Designing a nanobody against Osmia odorant-binding protein 5

The target is odorant-binding protein 5 from Osmia: MAVAINAEPDDVYLDLMKDQLIHCAKKNGLTEKTPKEIFYNELERGEEKASCLVECTMKLRSFIKDSKINLDNVQEFLKIVHADEPDLLKQKQKTAVDCFDKVKDIDGCKMAFSYVKCFMEN

The starting nanobody, numbered sequentially rather than by an antibody scheme: QVQLAESGGGLVQAGGSLRLSCAASGRTFSILEMGWFRQAPGKERDFVAGILWTVGTTYYADSVKGRFTITRDNYKNTLYLQMDSLKPEDTAVYYCKGVIRRRRSAPLEEVWGQGTLVTVSS

Co-folded model of the target and the binder:
């Protein structure tokens, strides 16, 4: 049975990464089922925990390599997601690069969280 | 419509191997990514392994890394999971999932197979 994925840009990424987010949450004993519930509950426990959940998720998707954002993998993912939206693709690819530059001097969970926040806000 | 068909499940002794296949069929479609999930008795379905279809980037749950290998055949639209060094805790129904686009400009869709049972005896 086919289930349509949300086409909204920010929501589509979360939908596509939800399984890895849930997997990472289970490692920390979380039982919530939706990405928003998982993230919100972790944020209430502390920004560090929420940041490390994001890092785990990105590592699992190979968006982080050697403690750095793997920009090539992020760009290839964006090309796949936005193949039929060339103007939006160009916009998102530029944002991916700009946000990479903003976090290149930080690492770990803080880097992952800051990158996603930068990407989602722009 | 697009259909996913798993095969290759069965009964195997601990330490043994199985190879699962998932064939994607249907009228014109493109695959963005595919993955394997499993549902053990009394548990929720959980992520096992995934692959970005065109670039070939693979990613794995920690519990199977080093023992399972995900591959694909772009020509046959077929996903594979080579499962080596099997353990009783790998016992589950294994599901194939695809993220596909039916035609240019169509929304992304999640498609699931029916599942194939893998039983690993001690």
């Amino acid at each position: 049975m086919a289930v349509a994925i949300n086409a909204e840009p920010d929501d589509v990424y979360l939908d596509l990464m939800k399984d890895q987010l849930i997997h990472c949450a289970k490692k920390n004993g979380l039982t919530e089922k939706t990405p928003k519930e998982i993230f919100y509950n972790e944020l209430e426990r502390g920004e560090e925990k929420a940041s490390c959940l994001v890092e785990c998720t990105m590592k699992l998707r190979s968006f982080i390599k050697d403690s750095k954002i793997n920009l090539d993998n992020v760009q290839e993912f964006l090309k796949i997601v936005h193949a039929d939206e060339p103007d939006l693709l160009k916009q998102k690819q530029k944002t991916a690069v700009d946000c990479f530059d903003k976090v290149k001097d930080i690492d770990g969970c803080k880097m992952a969280f800051s990158y996603v926040k930068c990407f989602m806000e722009n | 419509q697009v259909q996913l068909a798993e095969s290759g499940g069965g009964l195997v002794q601990a330490g043994g191997s199985l190879r699962l296949s998932c064939a994607a069929s249907g009228r014109t479609f493109s695959i963005l990514e595919m993955g394997w999930f499993r549902q053990a008795p009394g548990k929720e379905r959980d992520f096992v392994a995934g692959i970005l279809w065109t670039v070939g980037t693979t990613y794995y749950a920690d519990s199977v890394k080093g023992r399972f290998t995900i591959t694909r055949d772009n020509y046959k639209n077929t996903l594979y999971l080579q499962m080596d060094s099997l353990k009783p805790e790998d016992t589950a129904v294994y599901y194939c999932k695809g993220v596909i686009r039916r035609r240019r400009s169509a929304p992304l869709e999640e498609v699931w197979g029916q599942g194939t049972l893998v039983t690993v005896s001690s």

All structures and outcomes here are model predictions, and none has been checked by experiment.

The first variant makes T57Y in CDR2 of the starting design, where threonine only grazes target S62 and N73. The predicted outcome is a loss of affinity, so T57 stays. Tyrosine rests against target S62 and binder Y59 picks up target Q20, but binder V99 and E110 stop packing against target I5. The larger ring may shift the pose at CDR3's expense.

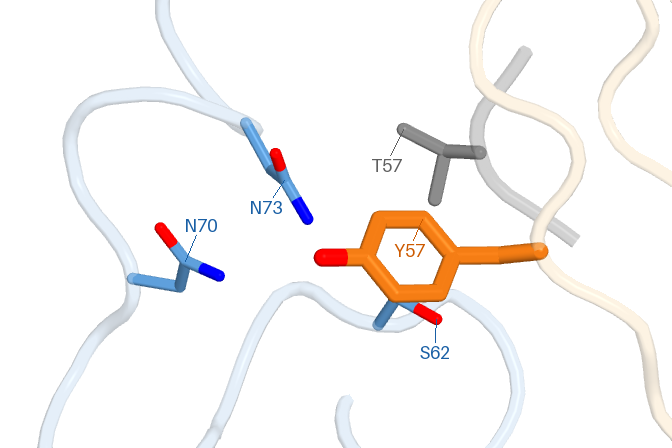
T57Y near target S62, N70 and N73, with the old side chain in gray, the new one in orange and target residues in blue. Dashes in these pictures mark polar contacts in a single prediction; only those that persist from model to model count as bonds in the text.

R103F replaces a CDR3 arginine that just brushes target D84. After this change, predicted affinity is about the same, and it is not kept. Phenylalanine finds no lasting partner, which suggests this side chain contributes little to the interface.

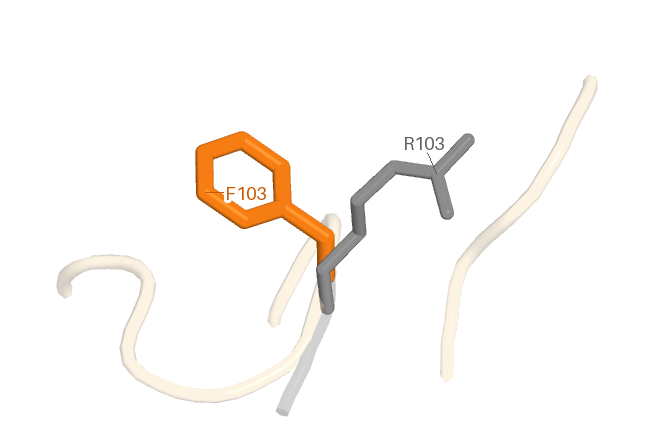
R103F, with no target residue near enough to draw.

L108W changes a CDR3 leucine that lies against target I5 and L16 and shares a backbone hydrogen bond with I5. This sequence is modelled to bind about as tightly as the starting design, so L108 stays. Tryptophan holds no steady contact with the target, and the contacts do not explain why that costs so little.

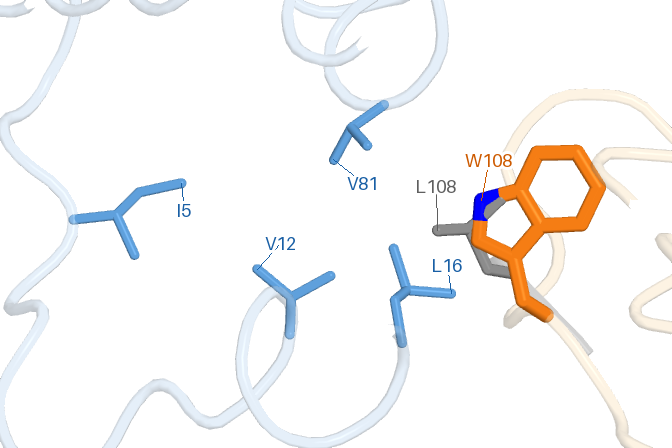
L108W with target I5, V12, L16 and V81.

E110D shortens a CDR3 glutamate that forms a salt bridge with target K18, touches I5 and makes a backbone hydrogen bond with V3. The E110D form is predicted to outperform the starting design and becomes the current lead. Aspartate keeps only the salt bridge. Binder V99 and L108 also let go of target I5, while L108 gains target V12. The shorter acid plausibly lets the loop settle differently while preserving the charge pair.

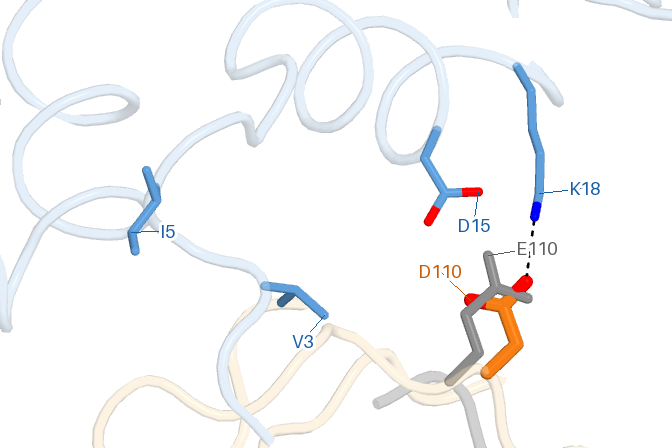
E110D with target V3, I5, D15 and K18.

D110S replaces that aspartate, the partner of target K18. In the model it impairs binding severely, so D110 stays. Serine makes only a glancing contact with target D15. A neutral hydroxyl cannot form the salt bridge, so the negative charge is probably what counts here.

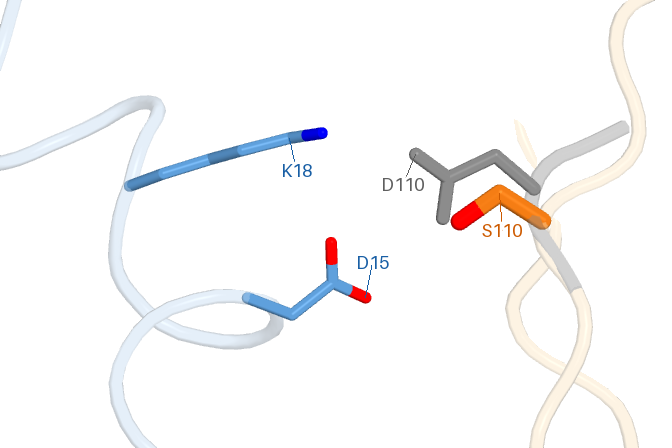
D110S with target D15 and K18.

L52F enlarges a CDR2 leucine that sits against target I80. The prediction is a loss of affinity, and the change is dropped. Phenylalanine reaches target R61, F63, F77 and I80, but binder V55 moves from target I80 to E76, and binder L108 loses target V12. The ring may gain its extra contacts by disturbing the fit elsewhere.

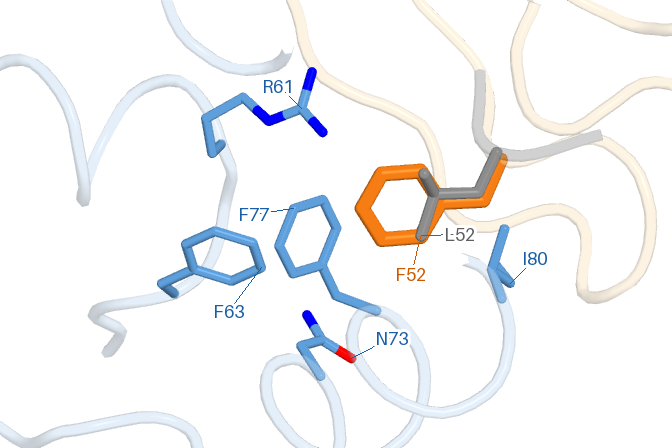
L52F with target R61, F63, N73, F77 and I80.

The next variant pairs L52M with K97Y. L52 touches target I80, while K97 in CDR3 forms a salt bridge with target D19 and lies near the like-charged K18. After these changes, expected affinity is far lower, and neither is kept. The model cannot place the nanobody reliably, so there are no new contacts to read. Losing the D19 bridge is a plausible cause, but it cannot be separated from the effect of methionine.

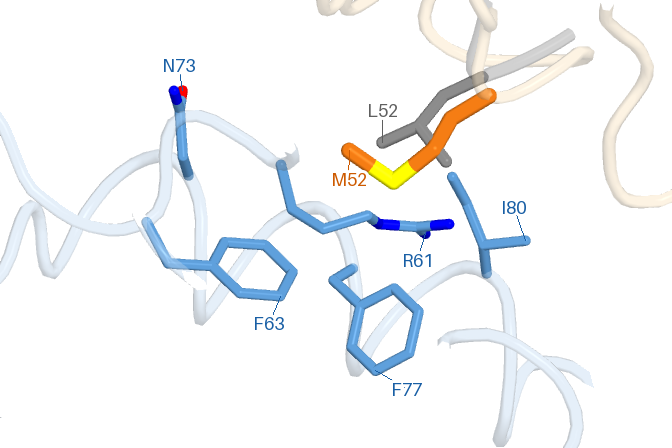
L52M with target R61, F63, N73, F77 and I80.

L32T in CDR1 and V55N in CDR2 replace two residues that both lean on target I80. This sequence is predicted to bind more loosely than the current lead and is set aside. Threonine still meets target I80, asparagine only skims target E76, and binder L108 loses target V12. Thinner hydrophobic cover around I80 could be responsible, through either change or both.

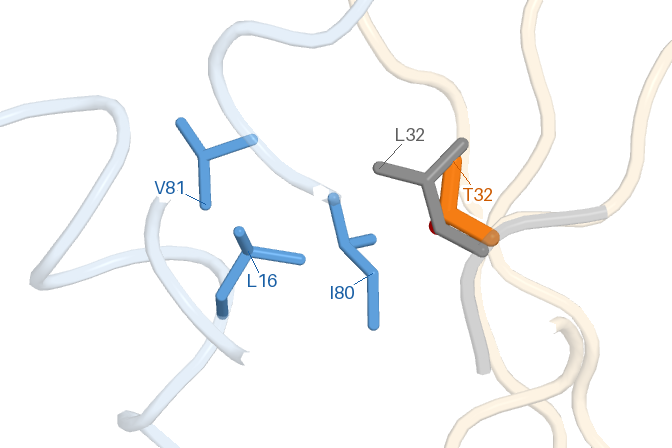
L32T with target L16, I80 and V81.

Y59Q comes together with D110L. Y59 in CDR2 lies against target L60 and R61 and hydrogen-bonds to R61, while D110 pairs with target K18. This form is computed to perform far worse than the current lead and is discarded. No dependable binding pose emerges. Removing the acid at 110 could account for much of this, given D110S, though glutamine's share is unknown.

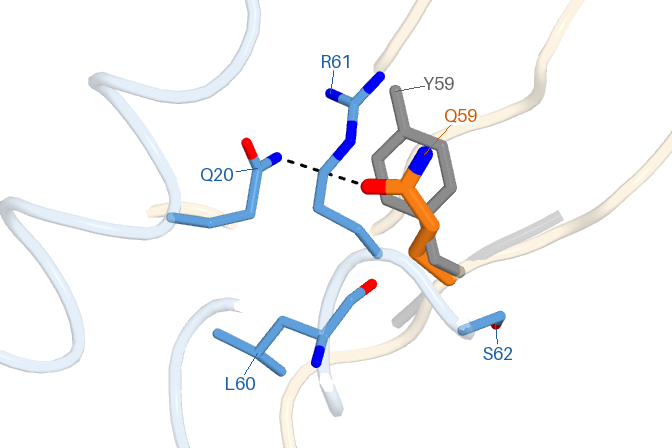
Y59Q with target Q20, L60, R61 and S62.

Y59G and L108F change the same tyrosine, on target L60 and R61, and the CDR3 leucine now on target V12 and L16. Together they appear to improve predicted binding, and both join D110 in the current lead. Glycine is barely in reach of target L60 and S62, phenylalanine contacts target L16 and V81, and binder framework residues D46 and F47 gain packing against target H23. Removing the tyrosine may let the framework sit closer, and the new ring may suit the hydrophobic patch, but neither effect is isolated.

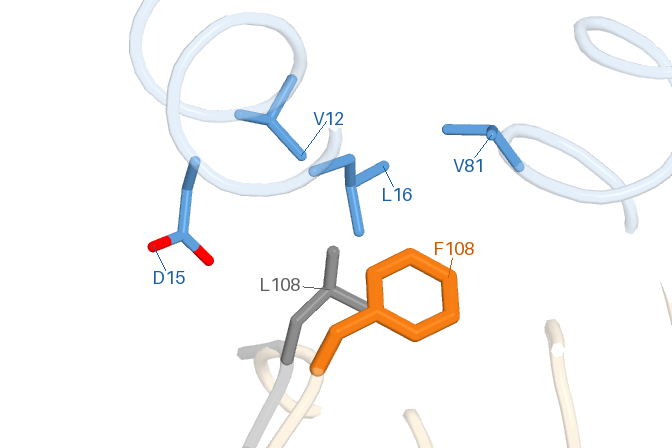
L108F with target V12, D15, L16 and V81.

L52P replaces the CDR2 leucine, which in this lead rests on target F77. The predicted result is lower affinity, so leucine stays. Proline only grazes target R61, and binder L32 loses target L16. Proline probably lacks the reach for the hydrophobic surface, and it may also distort the backbone.

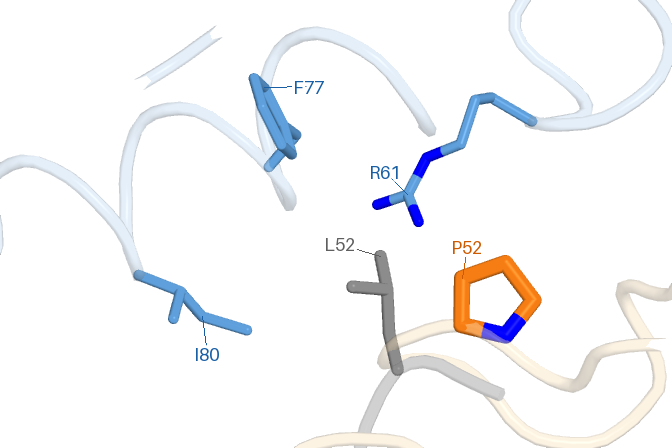
L52P with target R61, F77 and I80.

E33R and R101E reverse two charges: E33 in CDR1 forms a salt bridge with target R61, and R101 in CDR3 forms one with target D84. After the swap, modelled affinity is far lower, and both changes are dropped. The model finds no convincing pose. Each new residue would face a like charge, so repulsion at either site or both is the likely reason.

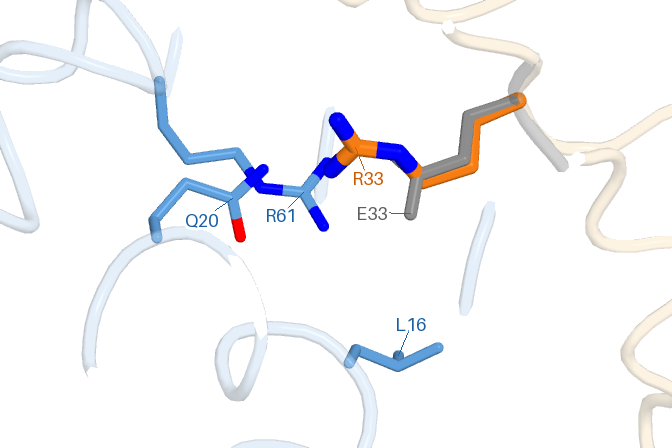
E33R, laid onto the earlier design's pose, with target L16, Q20 and R61.

F29I and E33F both fall in CDR1, where F29 has no lasting target contact and E33 pairs with target R61. The sequence containing them is expected to bind more loosely and is not carried forward. I29 also stays clear of the target, while F33 lies against R61 with no charge to pair. The lost salt bridge is the likelier cause, although F29I could affect the loop's shape.

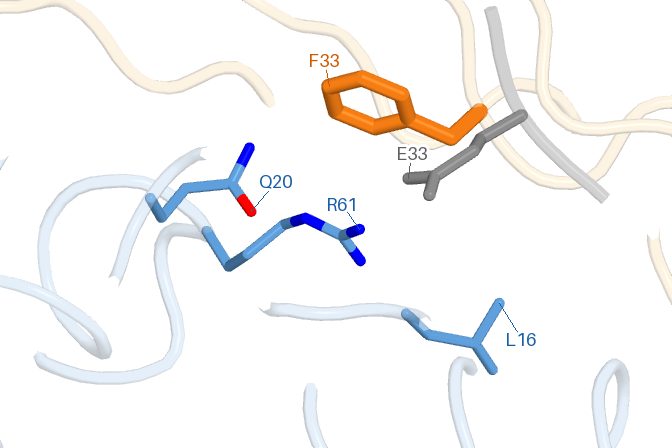
E33F with target L16, Q20 and R61.

L32F and S105P replace a CDR1 leucine that touches target L16 and I80 and a CDR3 serine that just brushes target D84. This form is predicted to do better than the current lead and takes its place. Phenylalanine spans target L16, F77, I80 and V81, while binder F108 gives up V81. Proline makes no steady contact. Fuller hydrophobic packing, a stiffer CDR3 or both could explain the gain.

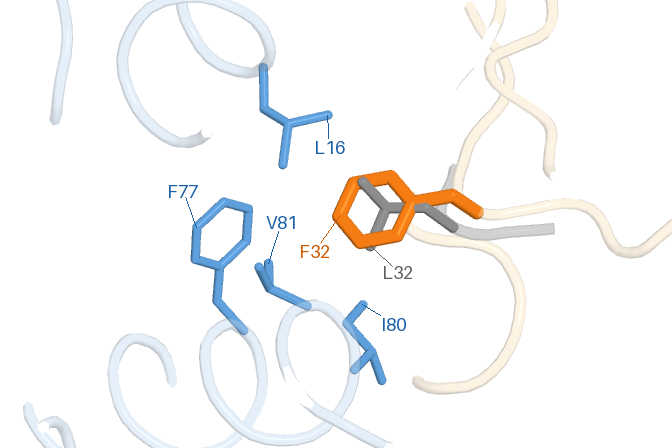
L32F with target L16, F77, I80 and V81.

F32T takes that ring away from target L16, F77, I80 and V81. It appears to have little effect on predicted binding, and F32 stays. Threonine retains only target I80. Binder R101 gains a hydrogen bond to the backbone of target I80, binder E44 loses its salt bridge with target K26, and binder L52 loses target F77. The new bond may compensate, or P105 may have supplied much of the previous gain. Either way, the ring does not look essential.

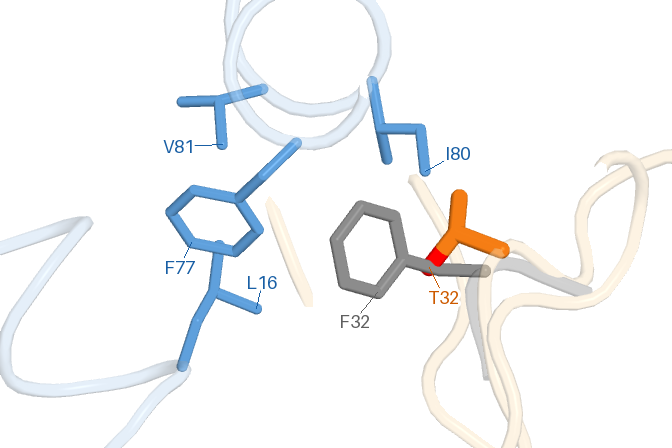
F32T with target L16, F77, I80 and V81.

L52F and G59Y put two aromatic rings into CDR2, where L52 touches target F77 and I80 and G59 only skims target L60 and S62. The predicted outcome is a large loss of affinity, and neither is kept. F52 contacts target R61 and F77, and Y59 regains its packing on target L60 and R61 and its hydrogen bond to R61. Binder V55 gains target I80, but binder T58 loses its backbone hydrogen bond to target S62. The rings may crowd each other around R61. L52F alone costs less, which hints that glycine helps at 59, although that comparison involves a different lead.

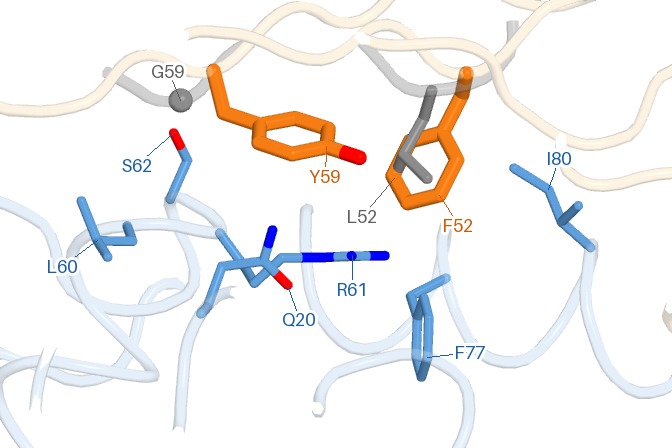
L52F and G59Y with target Q20, L60, R61, S62, F77 and I80.

The best design overall carries L32F, Y59G, S105P, L108F and E110D. It is predicted to bind far better than the starting nanobody, and its interface is modelled with confidence.

The final sequence: QVQLAESGGGLVQAGGSLRLSCAASGRTFSIFEMGWFRQAPGKERDFVAGILWTVGTTGYADSVKGRFTITRDNYKNTLYLQMDSLKPEDTAVYYCKGVIRRRRPAPFEDVWGQGTLVTVSS

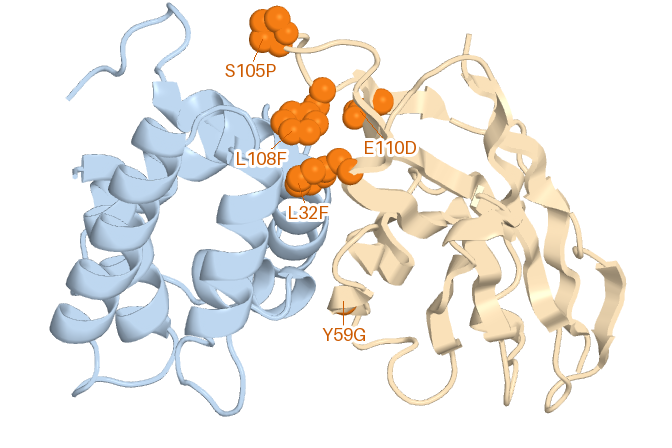
The final complex, with the target in pale blue, the binder in pale orange and side chains that differ from the start as orange spheres.

The predictions favor a binder that combines matched charges with well-fitted hydrophobic packing. The clearest requirement is an acid at binder position 110 facing target K18, with aspartate preferred over glutamate. Binder E33 opposite target R61 and binder K97 opposite target D19 also look worth keeping, as does a CDR3 arginine near target D84, though that evidence comes from paired changes. The framework takes part too: in the final model, binder E44 and D62 pair with target K26 and K27, and binder D46 and F47 meet target H23.

On the target's hydrophobic surface of V12, L16, F77, I80 and V81, the packing comes from binder positions 32, 52 and 108. Leucine is the favored residue among those tried at 52. Position 32 accepts phenylalanine or threonine in the final background. Phenylalanine at 108, glycine at 59 and proline at 105 each belong to a favorable pair of changes.

The predictions argue against removing or reversing the paired charges tested, placing proline at 52, making 32 and 55 polar together, and adding aromatic bulk to CDR2, even where that bulk touches more of the target.